The target is an ArsR-type helix-turn-helix domain protein from candidate division MSBL1, and the sequence used may be a single domain of it.

Target sequence: MPKEWVKETPKEDHRVISRALENPLRRKIMKFIGLESEKKLEEIIENFDLHASEAKTHMSYLEEAEIVEKTDEDTSTYKLASIGRNYLKNVENV

The binder was an 87-residue helical minibinder, starting from: SEEEEEELEYSAIFVRPNAADKLDYIEENAEKFGIKDFSKINEFKRRLREILELIENDDYEKAKELAEKLLDEISEYIEELKEKLNQ

The site was mostly helical, spanning target K11 to K31 and I83 to V94. The binder's first helix lay across it, with F14 among target L21, I83, N86 and Y87, and charged side chains facing target E22, R27, K28 and K31. Binder E56, D58 and Y60 met target R15, K11 and H14, respectively. All structures and effects described here were computed, and none was measured.

## Variant 1: D21E

Introducing D21E gave no real shift in predicted binding. In the binder's first helix, aspartate had formed salt bridges with target R27 and K31. The longer glutamate kept K31 and exchanged R27 for a hydrogen bond to target Y87 as the pose shifted, apparently an even trade. The starting design was retained.

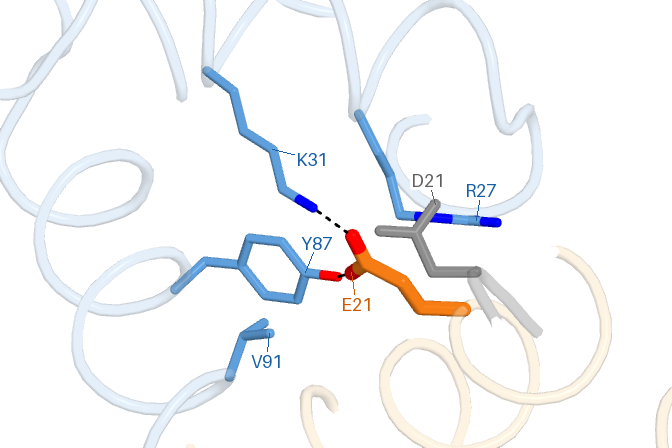
D21E near target R27, K31, Y87 and V91, with the old side chain gray, the new one orange and target residues blue. Dashes in these pictures mark polar contacts in a single prediction; only those that persist from model to model count as bonds in the text.

## Variant 2: N18Y and L71Y

Carrying N18Y and L71Y, the binder was essentially unchanged in predicted binding. In the first helix, Y18 extended the asparagine's contact with target V91 to Y87 and N90. In the third, Y71 lost the leucine's hold on target V94. The pose moved, and gains and losses may have cancelled. Neither mutation was kept.

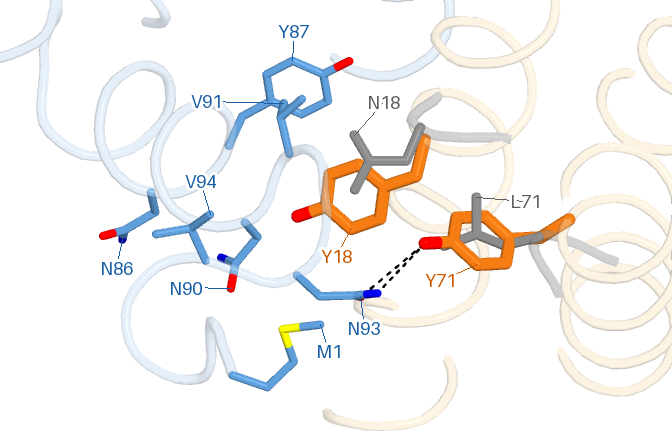
N18Y and L71Y with target Y87, N90, V91 and V94.

## Variant 3: A20L

With A20L, predicted affinity was raised relative to the starting design. The alanine in the first helix had only grazed target R27, whereas leucine rested against both E22 and R27. Charged side chains have nonpolar stems, and covering these probably accounted for the gain. This became the best design so far.

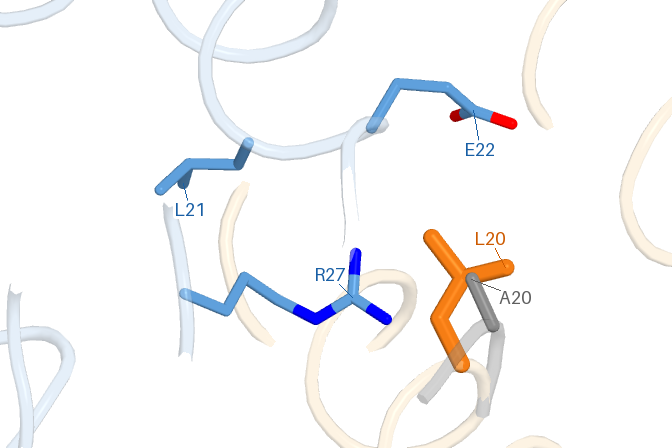
A20L beside target L21, E22 and R27.

## Variant 4: L20S

The verdict on L20S was sharply reduced binding in the prediction. Leucine had leaned on target E22 and R27, but the serine variant could not be placed reliably on the target. A small polar residue presumably suited that surface poorly, though there were no dependable contacts to confirm this. L20 stayed.

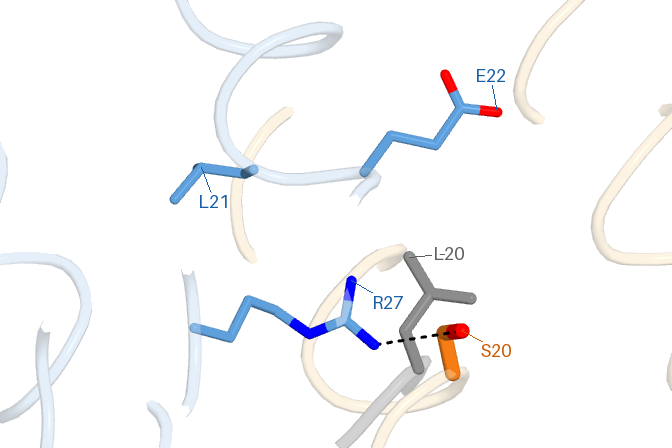
L20S with target L21, E22 and R27.

## Variant 5: E9M and Y60F

For the variant with E9M and Y60F, binding was expected to be stronger than that of the best design so far. Both positions, in the first and third helices, still touched target H14. F60 gave up the tyrosine's hydrogen bond to it, while binder D58 and the backbone of I55 formed new ones. Less polar surroundings may have suited the histidine ring, but neither mutation could be credited alone. Both were carried forward.

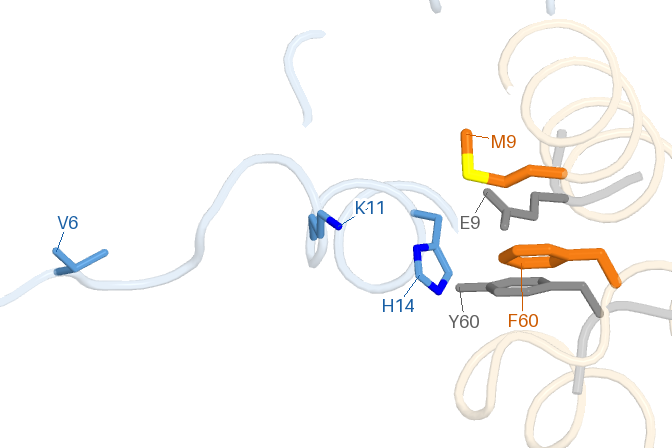
E9M and Y60F near target V6, K11 and H14.

## Variant 6: L20F, D21E and F60E

Introducing L20F, D21E and F60E brought a decline in predicted binding. F20 touched target E22 but no longer R27, while E21 kept the salt bridges to target R27 and K31. E60 left target H14 to pair with K11. The pose shifted, and the backbone of binder I55 and E56 lost hydrogen bonds to target H14 and R15. D21E had been neutral earlier, casting suspicion on the other mutations. All were dropped.

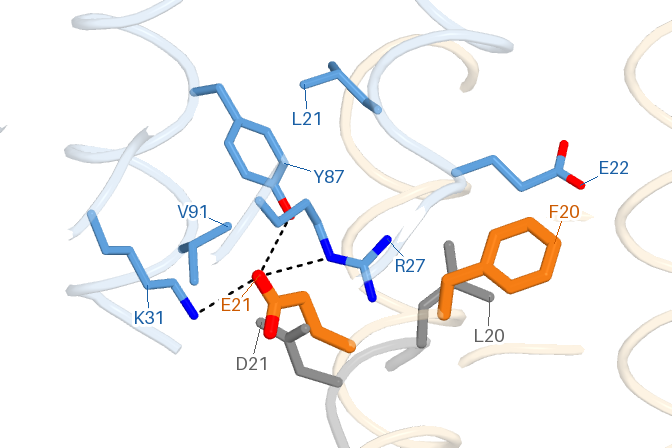
D21E and L20F with target E22, R27, K31 and V91.

## Variant 7: R16W

Carrying R16W, the binder was greatly impaired in predicted binding. Arginine in the first helix had formed a salt bridge with target E22, and tryptophan merely lay against that residue. Leaving the carboxylate beside a bulky ring without a positive partner was the likely cost. The mutation was not kept.

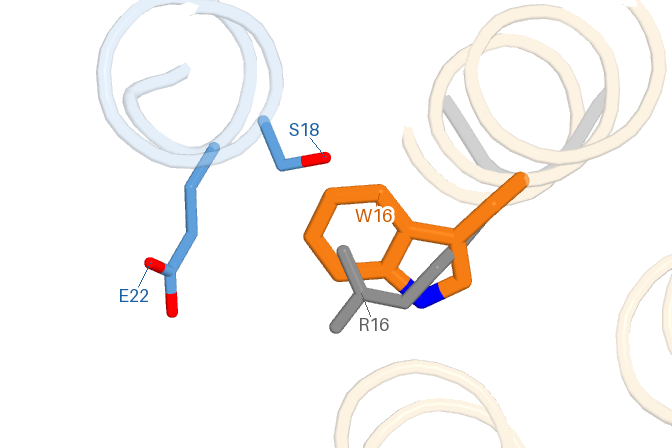
R16W next to target S18 and E22.

## Variant 8: L52N and L71F

With L52N and L71F, modelled affinity was lowered. In the second helix, leucine had brushed target S18 and E22, and asparagine made no lasting contact. F71 settled against target E92, while binder N18 lost target V91. These modest changes did not clearly explain the decline. Both leucines stayed.

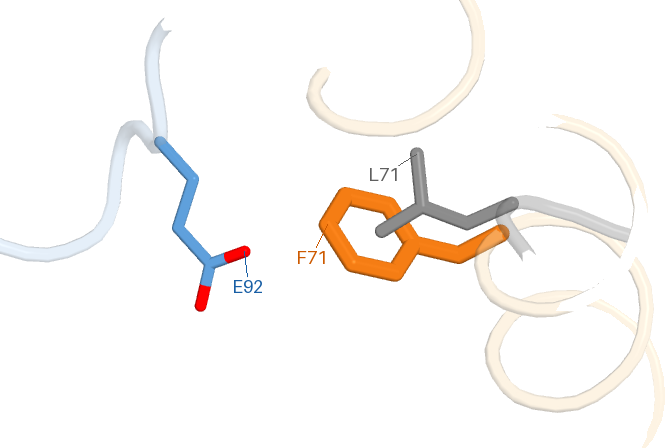
L71F beside target E92.

## Variant 9: D21N

The verdict on D21N was reduced predicted binding. Asparagine hydrogen-bonded to target K31 and the backbone of E92 and touched V91, but could not replace the salt bridges with R27 and K31. Since it is about the size of aspartate, the missing negative charge was the probable cause. D21 was retained.

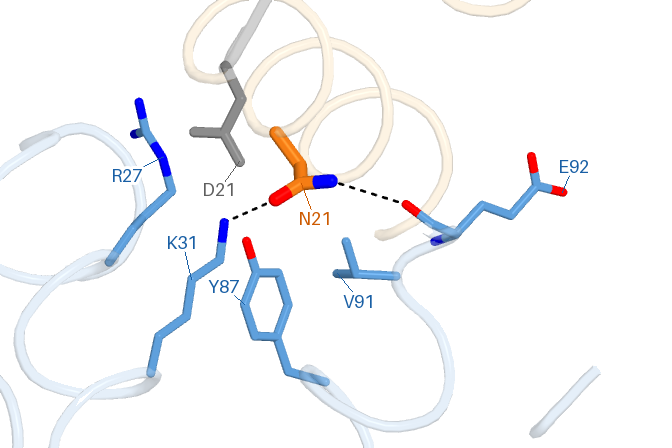
D21N among target R27, K31, V91 and E92.

## Variant 10: Y10L and D21A

For the variant with Y10L and D21A, expected binding was far weaker than that of the best design so far. In the first helix, L10 lost the tyrosine's light touch on target I17 and I83. A21 only skimmed target R27 and Y87, with the salt bridges gone. This fitted a need for an acid at position 21, although Y10L may have contributed. Neither was kept.

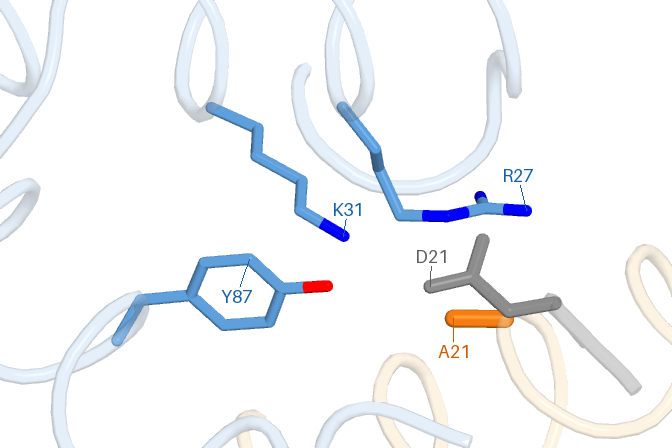
D21A with target R27, K31 and Y87.

## Variant 11: I13R

Introducing I13R caused a steep decline in predicted binding. Arginine touched target H14 and I17 from the first helix, just as isoleucine had, so its contacts alone did not explain the drop. Partly burying a charge on a surface suited to a compact hydrophobic residue was a plausible reason. I13 stayed.

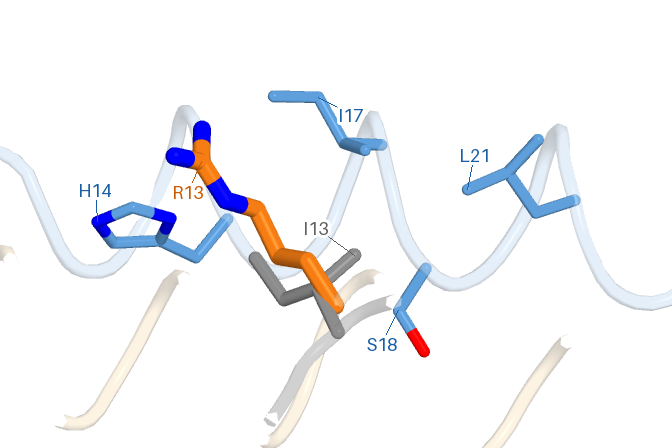
I13R facing target H14, I17, S18 and L21.

## Variant 12: F60V

Carrying F60V, the binder was impaired in modelled binding. Phenylalanine had rested on target H14, whereas valine made no steady contact, and the backbone hydrogen bond from binder I55 to that histidine disappeared. Hydrophobicity seemed insufficient without the reach of a ring. F60 was retained.

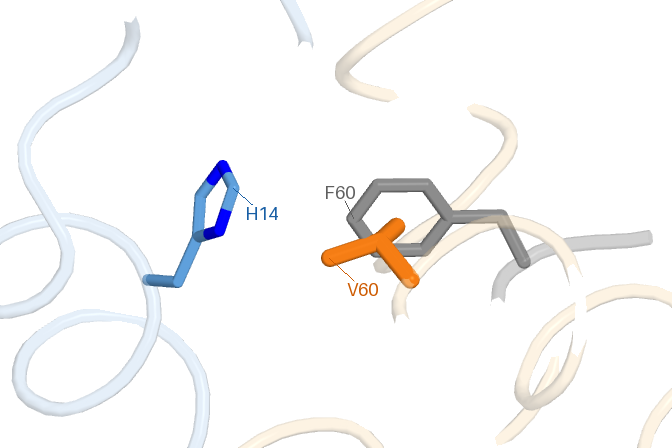
F60V opposite target H14.

## Variant 13: M9F

With M9F, predicted affinity was lowered. Both side chains touched target H14. Elsewhere, binder K22 gained a salt bridge to target E92, while binder N18 and E56 lost target V91 and R19, respectively. The contacts gave no clear cause, though a rigid ring may have fitted less easily than flexible methionine. M9 stayed.

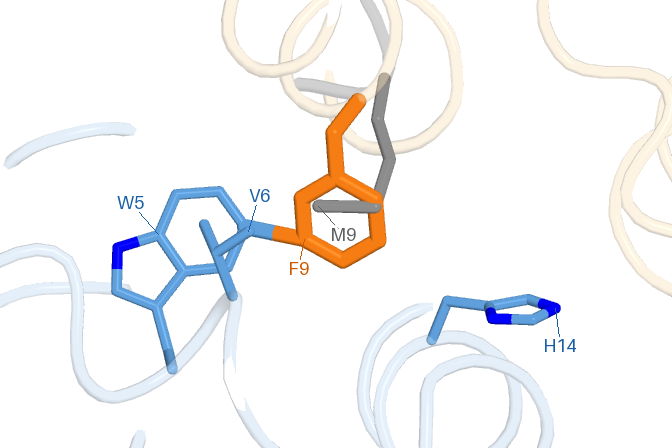
M9F near target W5, V6 and H14.

## Variant 14: R16K and P17L

The verdict on R16K with P17L was roughly unchanged predicted binding. Lysine preserved the salt bridge to target E22, suggesting that either positive residue could serve. Leucine took over proline's contacts with target L21 and Y87, while binder F14 lost touch with target L21. The pair was not adopted.

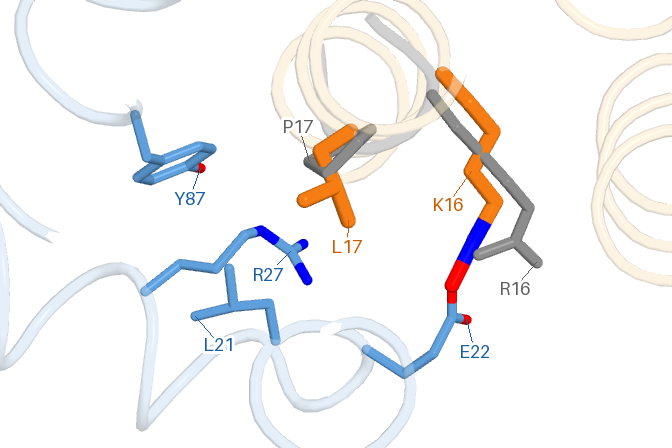
P17L and R16K with target L21, E22, R27 and Y87.

## Variant 15: D58R

For the D58R variant, expected binding was stronger than that of the best design so far. In the loop before the third helix, aspartate had hydrogen-bonded to target H14 and paired with R15. Arginine gave up the salt bridge but kept a hydrogen bond to H14 and lay along target K11 and H14. The backbone of binder E56 also bonded to that histidine. This closer fit apparently outweighed adding positive charge near basic residues, and D58R was carried forward.

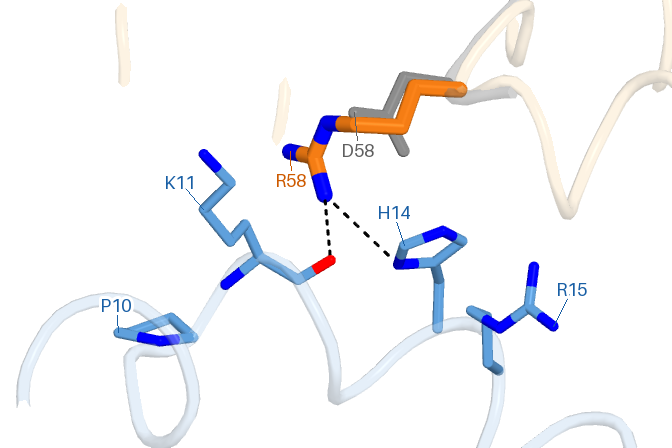
D58R alongside target P10, K11, H14 and R15.

## Variant 16: N18L, D21V and K22H

Introducing N18L, D21V and K22H produced a large decline in predicted binding. Binder N18 and K22 had hydrogen-bonded to the target backbone at N90, E92 and N93, and D21 had paired with target R27 and K31. Their replacements only rested against target V91 or V94. Nonpolar contact seemed a poor substitute for these polar links, though the blame could not be divided. All were discarded.

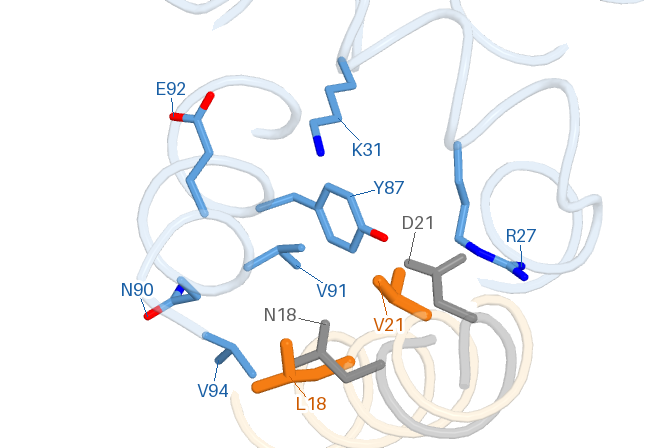
N18L and D21V with target R27, K31, N90, V91, E92 and V94.

## Variant 17: M9E, L20A and R58D

Carrying M9E, L20A and R58D, the binder was severely impaired in predicted binding. Each restored a starting residue. E9 and D58 lost contact with target H14, though D58 still touched K11. A20 left target E22 and scarcely reached R27. The result agreed with the earlier gains at these positions, and the reversions were not kept.

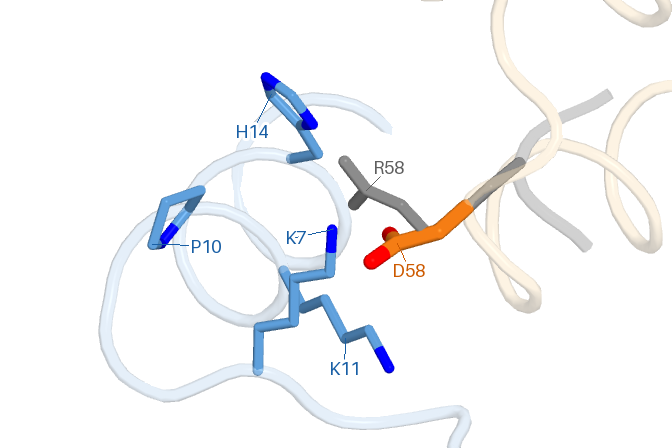
R58D near target K7, P10, K11 and H14.

## Variant 18: R16W, P17A and L52K

With R16W, P17A and L52K, predicted affinity was raised. W16 gave up the salt bridge to target E22 and lay against S18 and E22, while K52 supplied a replacement bridge from the second helix. This probably explained why tryptophan was acceptable here after faring badly alone. A17 kept proline's contacts with target L21 and Y87 and may have allowed a more regular helix. Binder N18 lost its hydrogen bonds to the target backbone. The mutations were kept together, with their individual shares unresolved.

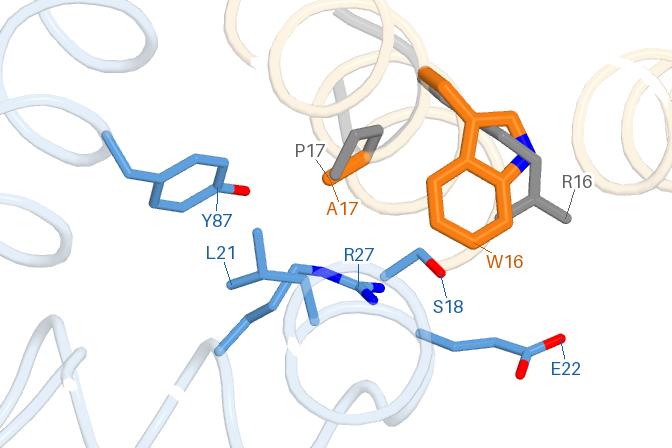
P17A and R16W with target S18, L21, E22, R27 and Y87.

## Final design and target preferences

The last variant was the best overall, with a confidently modelled interface and far stronger predicted binding than the start. It carried E9M, R16W, P17A, A20L, L52K, D58R and Y60F.

Final sequence: SEEEEEELMYSAIFVWANALDKLDYIEENAEKFGIKDFSKINEFKRRLREIKELIENRDFEKAKELAEKLLDEISEYIEELKEKLNQ

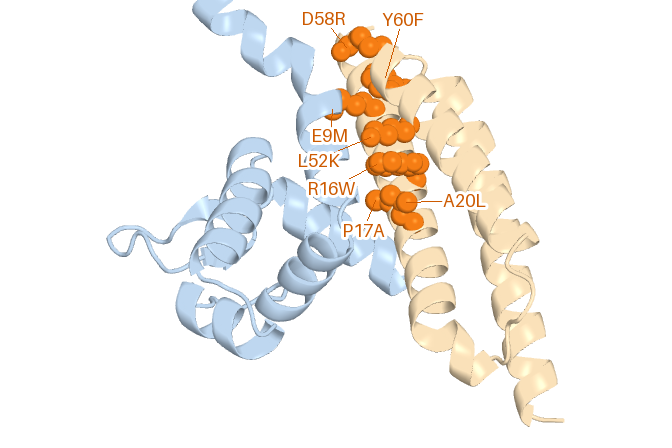
The final complex, with the target pale blue, the binder pale orange and side chains that differ from the start as orange spheres.

The predictions favored a largely hydrophobic face on the binder's first helix: I13 against target H14, I17 and S18, A17 against target L21 and Y87, and L20 against target E22. Binder F14, beside target L21, I83, N86 and Y87, was central but never varied. Target H14 was best enclosed by methionine at binder position 9, a long hydrogen-bonding arginine at 58 and an aromatic ring at 60.

They also favored specific charge pairs. Target R27 and K31 called for an acid at binder position 21, flanked by the untested binder D24 and E28, which paired with target R27 and K28. Target E22 called for a positive partner, from binder position 16 or 52, and tryptophan at 16 was favored only in the combination that included K52.

The changes to avoid, by these predictions, were arginine at binder position 13, a small residue at 20, a neutral one at 21, phenylalanine at 9, valine at 60, and any that left target E22 without a salt bridge.